# Side-chain replacements in a minibinder against ribosomal protein uL22

The target was uL22, a protein of the bacterial large ribosomal subunit. Its site was a largely helical surface, with a hydrophobic patch bordered by basic and polar side chains.

Target sequence: MQAKAVLRHTPTSPRKMRIVAGLIRGKQVDQAKAILMNSTKAASRNVMQTLKSAVANYSQKNPDTRAGDNDLFIKEIFVDEGPTIKRMLPAPMGRAYRIRKRSNHLTIIVDTVNPVS

Starting binder, 71 residues: DDRELREDREEVEEIRAYRKKLRRMLRALRREVREEGSVSEEQRRKLKMIIMLLRVFKKMEMQLLDNMADE

The two are predicted to dock like this:
Amino acid sequence: MQAKAVLRHTPTSPRKMRIVAGLIRGKQVDQAKAILMNSTKAASRNVMQTLKSAVANYSQKNPDTRAGDNDLFIKEIFVDEGPTIKRMLPAPMGRAYRIRKRSNHLTIIVDTVNPVS
Amino acid sequence: DDRELREDREEVEEIRAYRKKLRRMLRALRREVREEGSVSEEQRRKLKMIIMLLRVFKKMEMQLLDNMADE
């Protein structure tokens, strides 16, 4: 039975998160972990955290299955854009400065390559 | 955005350095296998992982460079 994890309201831009998602989509979990461990950016850390949660959820849903990182793969991974936080900053010439902070929601679904019925 | 462009440039340089390290590791491991005349299961797994990492990080490098060219 597949398992899902969602990381909500990450501060990393959807663009950077989607690049990382594209690198690991469809990979076995051990391969995905190797990719994420050798990428030094915050996006990879957030994705690794979510991947570990999805694997743990799989073990809880399938307690009789002894699936390791070699037996699980990333079935789906996607990023939904979350709300943009608007802020006003002062500028040197007395004009207010509008900035936006982006957030996103990362979803990872894992399953076994050898389904158990 | 100058900050994201600077971060992307730094990441490309880090990826290039890491891919160079991976290529050195691949060459050394291939030499080791050739000198021993056989491939252990551990060596076979390492070879597959290094090749996969090289492919993936090349893809990442290309994606970052394409994004930077649009700016």

Target L23, A34 and I35 formed the patch, with I19, K27, Q31 and N38 around it and R15, K16 and K41 along a basic rim. Helix 2 of the starting binder covered the patch, while helix 1 presented acidic residues to the rim.

All structures and statements about binding here came from computation, not experiment. Each variant was made from the baseline, the best design up to that point, and compared with it. Replacements always refer to the binder.

## The hydrophobic patch and its N38 edge

V56I/M60I changed two helix 2 residues that lay against target L23, with V56 also touching I35. Predicted binding was reduced, and the binder could not be placed reliably. Isoleucine is also hydrophobic, so shape was the likelier problem, at either or both positions.

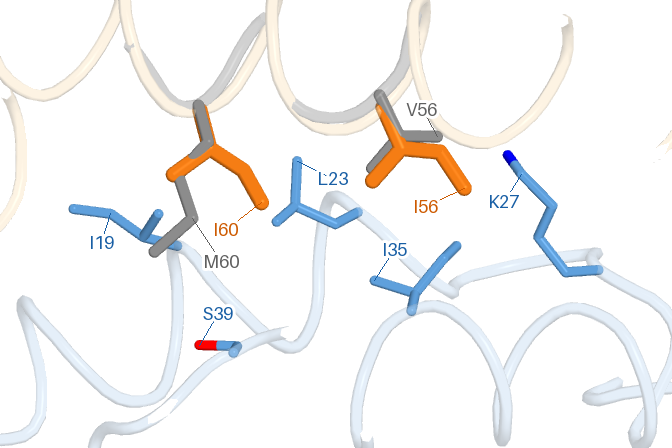
V56I/M60I near target I19, L23, K27, I35 and S39, with old side chains gray, new ones orange and target residues blue. These views use one predicted model apiece and draw its polar contacts as dashes; the text counts only contacts that most of the models share.

E13A/Y18F altered helix 1, where E13 had no steady target contact and Y18 both rested on and hydrogen-bonded to target N38. The variant ranked better and became the baseline. F18 kept the packing without the hydrogen bond, and A13 made no lasting contact. The hydroxyl therefore seemed dispensable, although the gain could also have come from alanine's preference for helices.

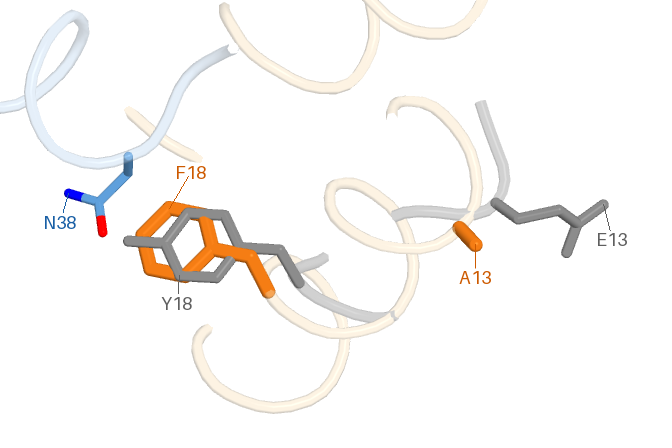
E13A/Y18F, shown with target N38.

## Helix 1 along the rim

E4L/E11M removed two acids: E4 grazed target S13 and K16, and E11 formed a salt bridge with K16. Computed binding went down sharply. No dependable pose remained, plausibly because nonpolar side chains could not complement the rim's positive charge.

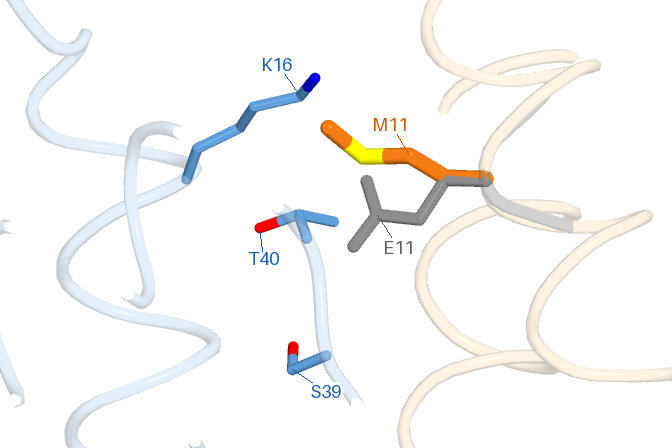
E11M beside target K16, S39 and T40.

E11K/M49E reversed the charge of that same bridging residue and put an acid in place of M49, which brushed target Q31 and A34. This variant ranked far worse, and its placement was uncertain. Repulsion between lysines or a carboxylate beside the hydrophobic patch could each explain the loss.

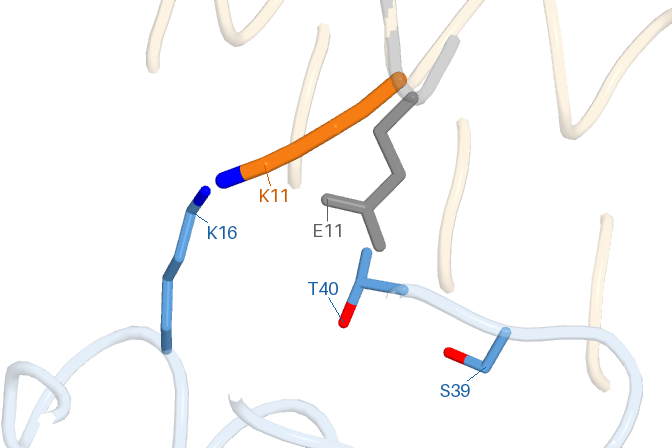
E11K beside target K16, S39 and T40.

F18S exchanged the ring lying on target N38 for a small polar group. Predicted binding was greatly reduced. Serine scarcely reached N38, suggesting that this position needed enough bulk to cover the asparagine.

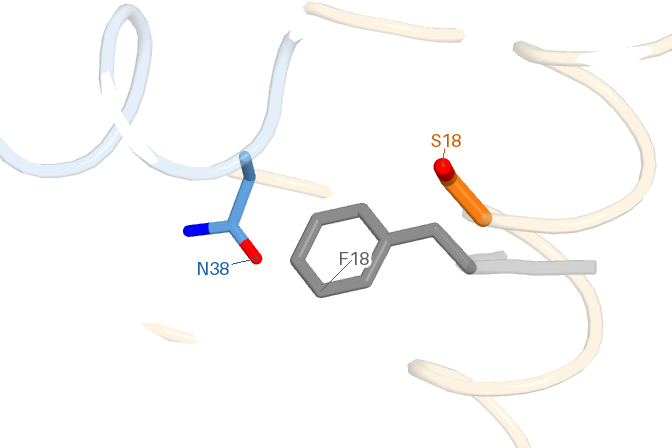
F18S opposite target N38.

## Along helix 2

L53I/V56F altered L53, which contacted target A34 and I35, and V56, which contacted L23 and I35. Computed binding fell steeply, leaving no well-defined complex. Either branching near the backbone at 53 or a large ring at 56 may have spoiled a close fit.

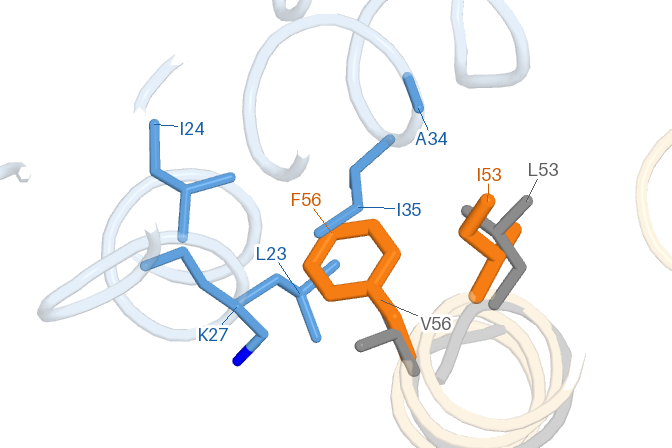
L53I/V56F among target L23, I24, K27, A34 and I35.

In M52H/K59S, the original methionine lay across target K27, Q31 and I35, and the lysine against L23. The pair ranked far worse and gave no reliable pose. Both new side chains are shorter and polar, and probably supplied less nonpolar surface.

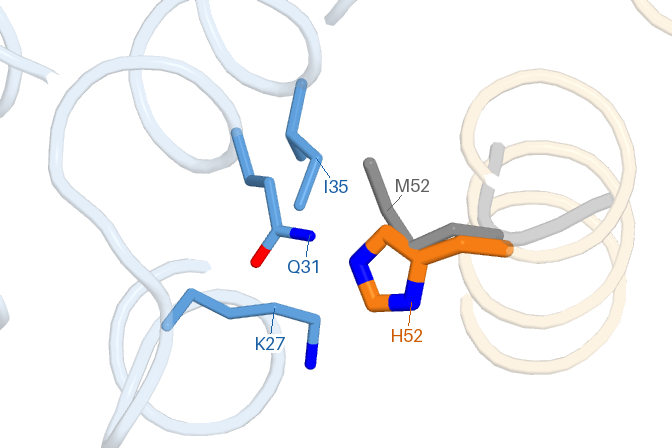
M52H near target K27, Q31 and I35.

D70E lengthened an acid near the binder's C-terminus that had no persistent target contact. Predicted binding was essentially unchanged, and D70 was retained. Glutamate found no steady partner either, consistent with a conservative change outside the contacts.

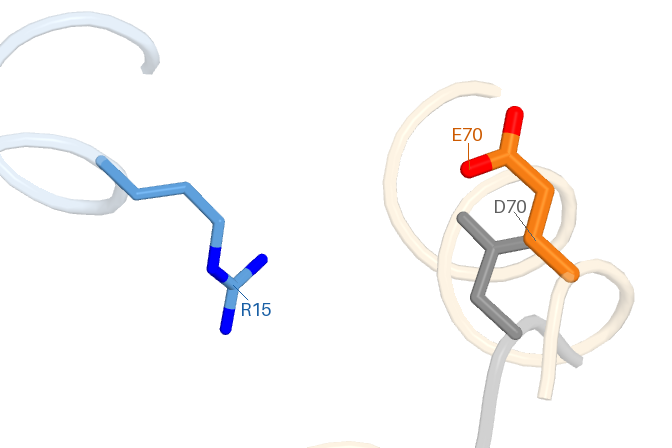
D70E, shown with target R15.

F57L/N67W shrank a residue resting on target I35 and N38 and enlarged one resting on R15. A large drop in computed binding followed, with the binder's position unresolved. The lost ring could have left a gap, or tryptophan could have crowded the rim.

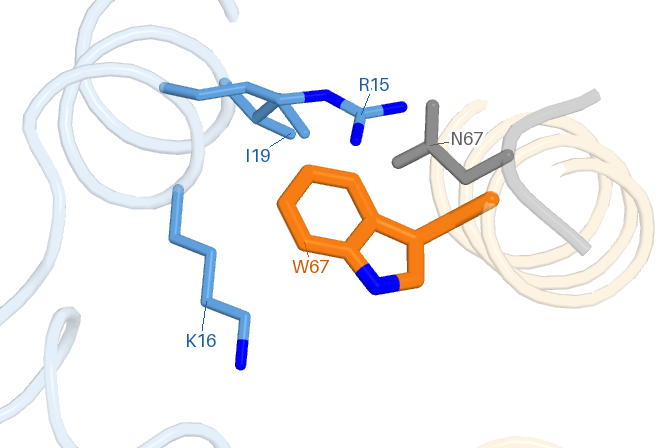
N67W near target R15, K16 and I19.

M60T/D70G replaced the methionine on target L23 and the unengaged aspartate. The variant ranked worse. T60 only skimmed L23, binder K59 lost its contact with L23, and binder D8 lost its salt bridge to K16, although M49 settled onto target A34. Threonine was probably too short, and glycine may also have loosened the helix end.

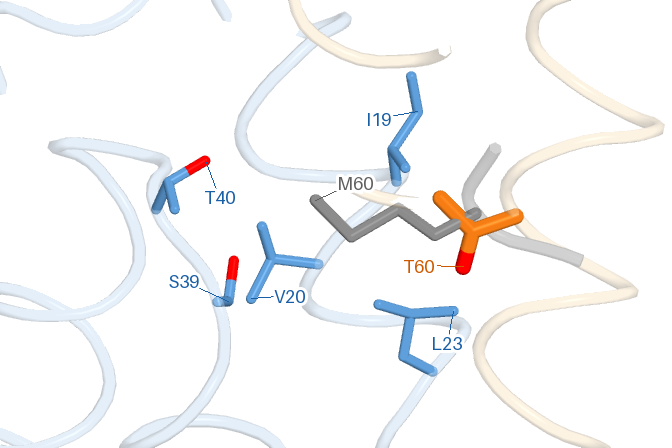
M60T amid target I19, V20, L23, S39 and T40.

## The binder's N-terminal region and the basic rim

E7P/M49E replaced E7, salt-bridged to target K16, and M49, in light contact with Q31 and A34. Predicted binding was strongly reduced, and no trustworthy pose emerged. Proline removes the charge and tends to break helices, but M49E, now present in two large losses, could also have been responsible.

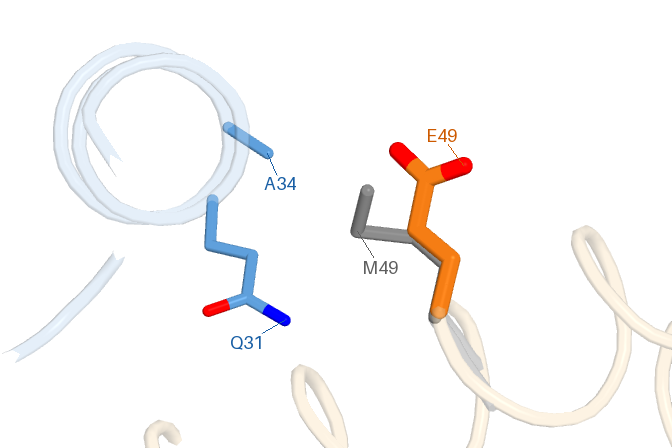
M49E beside target Q31 and A34.

D1S changed the binder's first residue, which lay in a loop without steady target contact. Computed binding went up, and this variant became the baseline. S1 also stayed clear of the target, so the contacts did not explain the gain.

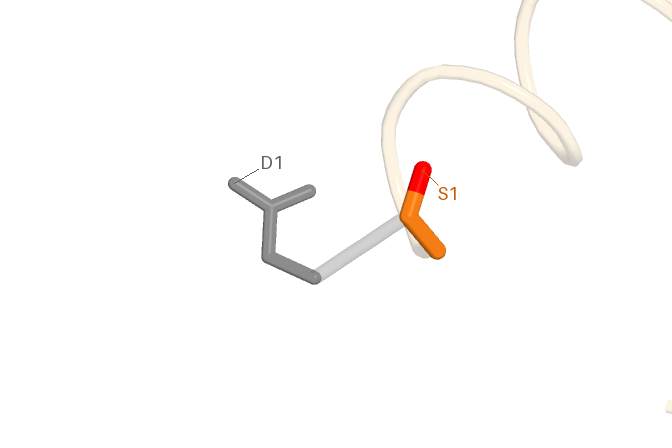
D1S, with no target residue near enough to be drawn.

In the new baseline, E11 leaned on target K41, and N67 lightly touched R15 and I19. Replacing them in E11K/N67Q gave a far worse ranking and an uncertain pose. Every variant lacking E11 had fared very poorly, which suggested a need for acid there, though none changed it alone.

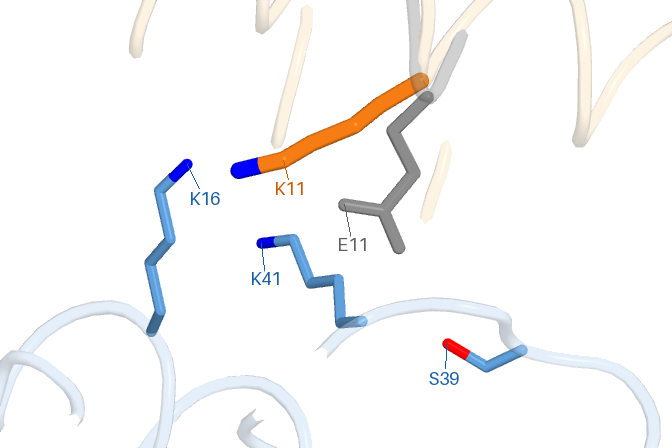
E11K near target K16, S39 and K41.

## The contact with target N38

F18Y/Q63I restored the hydroxyl to the ring on target N38 and replaced a glutamine that grazed I19 and L23. Predicted binding stayed about the same, so neither replacement was kept. Y18 regained its hydrogen bond, I63 packed against target I19, and M49 against A34. These added contacts may have been worth little, or the two replacements may have offset each other.

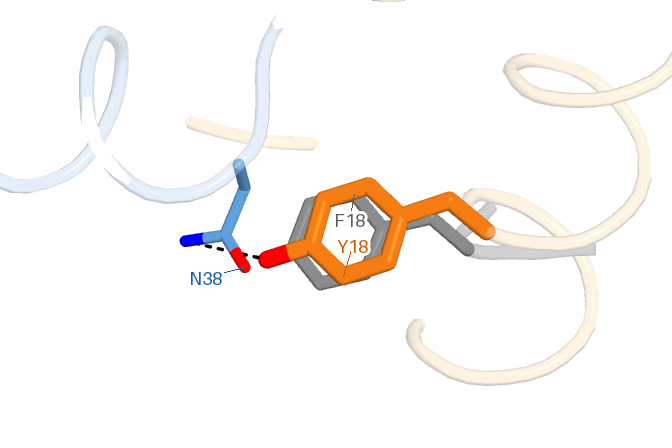
F18Y opposite target N38.

F18I put a branched aliphatic group in place of the ring on target N38. Computed binding went down. Isoleucine still contacted N38, so a flat aromatic face probably suited the planar amide better than hydrophobic bulk alone.

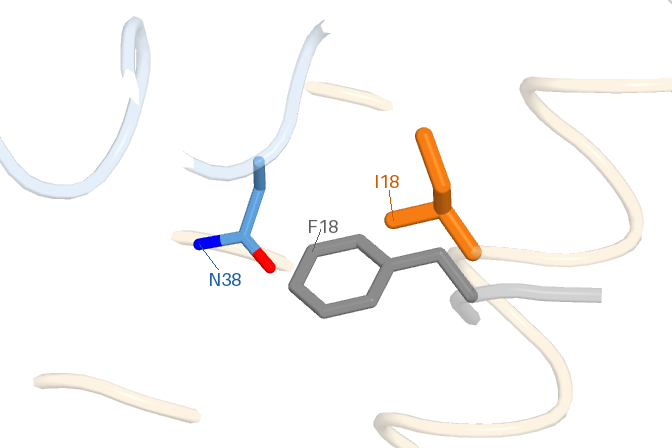
F18I opposite target N38.

## Around target L23 and R15

V56F, this time alone, enlarged the valine seated on target L23 and I35. It ranked far worse, with no reliable placement. This replacement was thus sufficient for a large predicted loss, most likely through crowding, and the effect of the earlier L53I remained unknown.

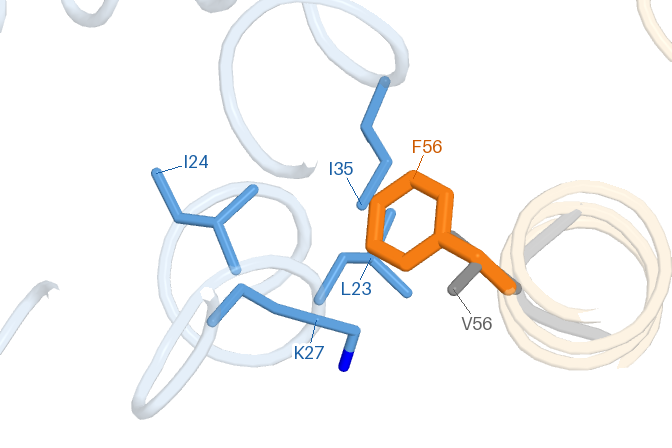
V56F among target L23, I24, K27 and I35.

E4R/V56M changed the same valine and reversed the charge of E4, which just reached target R15. Predicted binding was much reduced, and the complex was poorly defined. Arginine may have been repelled by R15, but the result also fitted tight space at 56, where every larger residue tried had accompanied a loss.

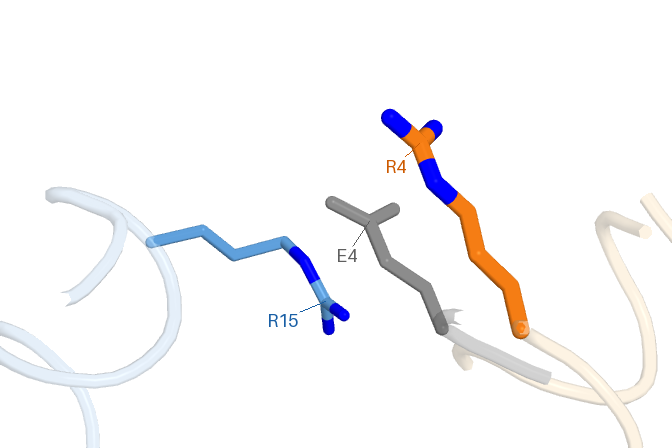
E4R near target R15.

K59E/N67L replaced the lysine lying on target L23 and the asparagine skimming R15 and I19. Predicted binding was improved, and both replacements were kept. E59 still rested on L23, and L67 packed against R15. Binder D70 gained a salt bridge to R15 as D8 lost its own, while binder M49 and Q63 closed onto A34 and I19, respectively. Glutamate may have suited the basic surroundings, and leucine the aliphatic stem of the arginine, but their contributions were not separated.

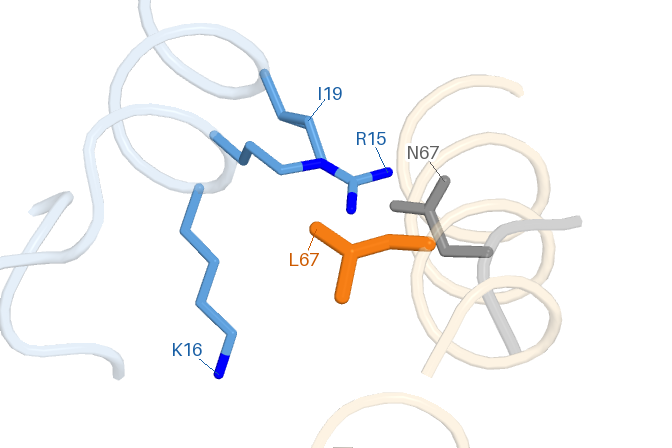
N67L near target R15, K16 and I19.

## The interface as a whole

The best design carried D1S/E13A/Y18F/K59E/N67L. It ranked far better than the starting binder, and its interface was predicted with confidence.

Final sequence: SDRELREDREEVAEIRAFRKKLRRMLRALRREVREEGSVSEEQRRKLKMIIMLLRVFKEMEMQLLDLMADE

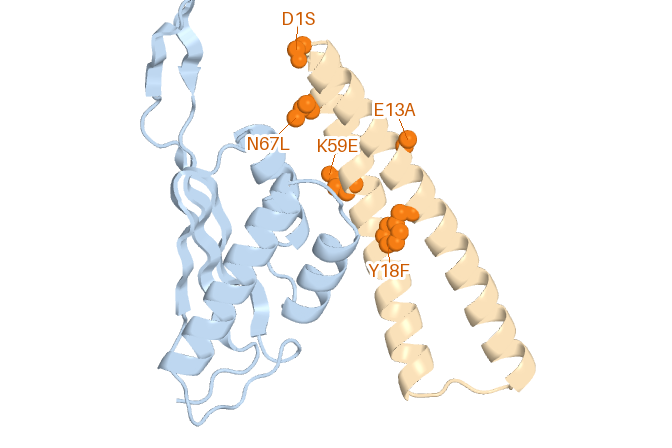
The final complex, with the target pale blue, the binder pale orange and side chains that differ from the start as orange spheres.

The predictions favored a closely fitted nonpolar face on helix 2, with binder M49, M52, L53, V56, F57 and M60 covering target L23, A34, I35 and their neighbors. Single replacements gave the clearest support for a compact valine at binder position 56 and an aromatic ring at 18, over target N38. Paired replacements supported keeping the acids of helix 1, where D8, E11 and E14 finally met target K16, K41 and T40, respectively. They also supported glutamate at 59 together with leucine at 67, which joined binder D70 on target R15.

The predictions disfavored added bulk at 56 and loss of the ring at 18. Less certainly, because these changes came in pairs, they argued against positive charge facing the rim, proline in helix 1, an acid at 49, and shorter or more polar side chains over the hydrophobic patch.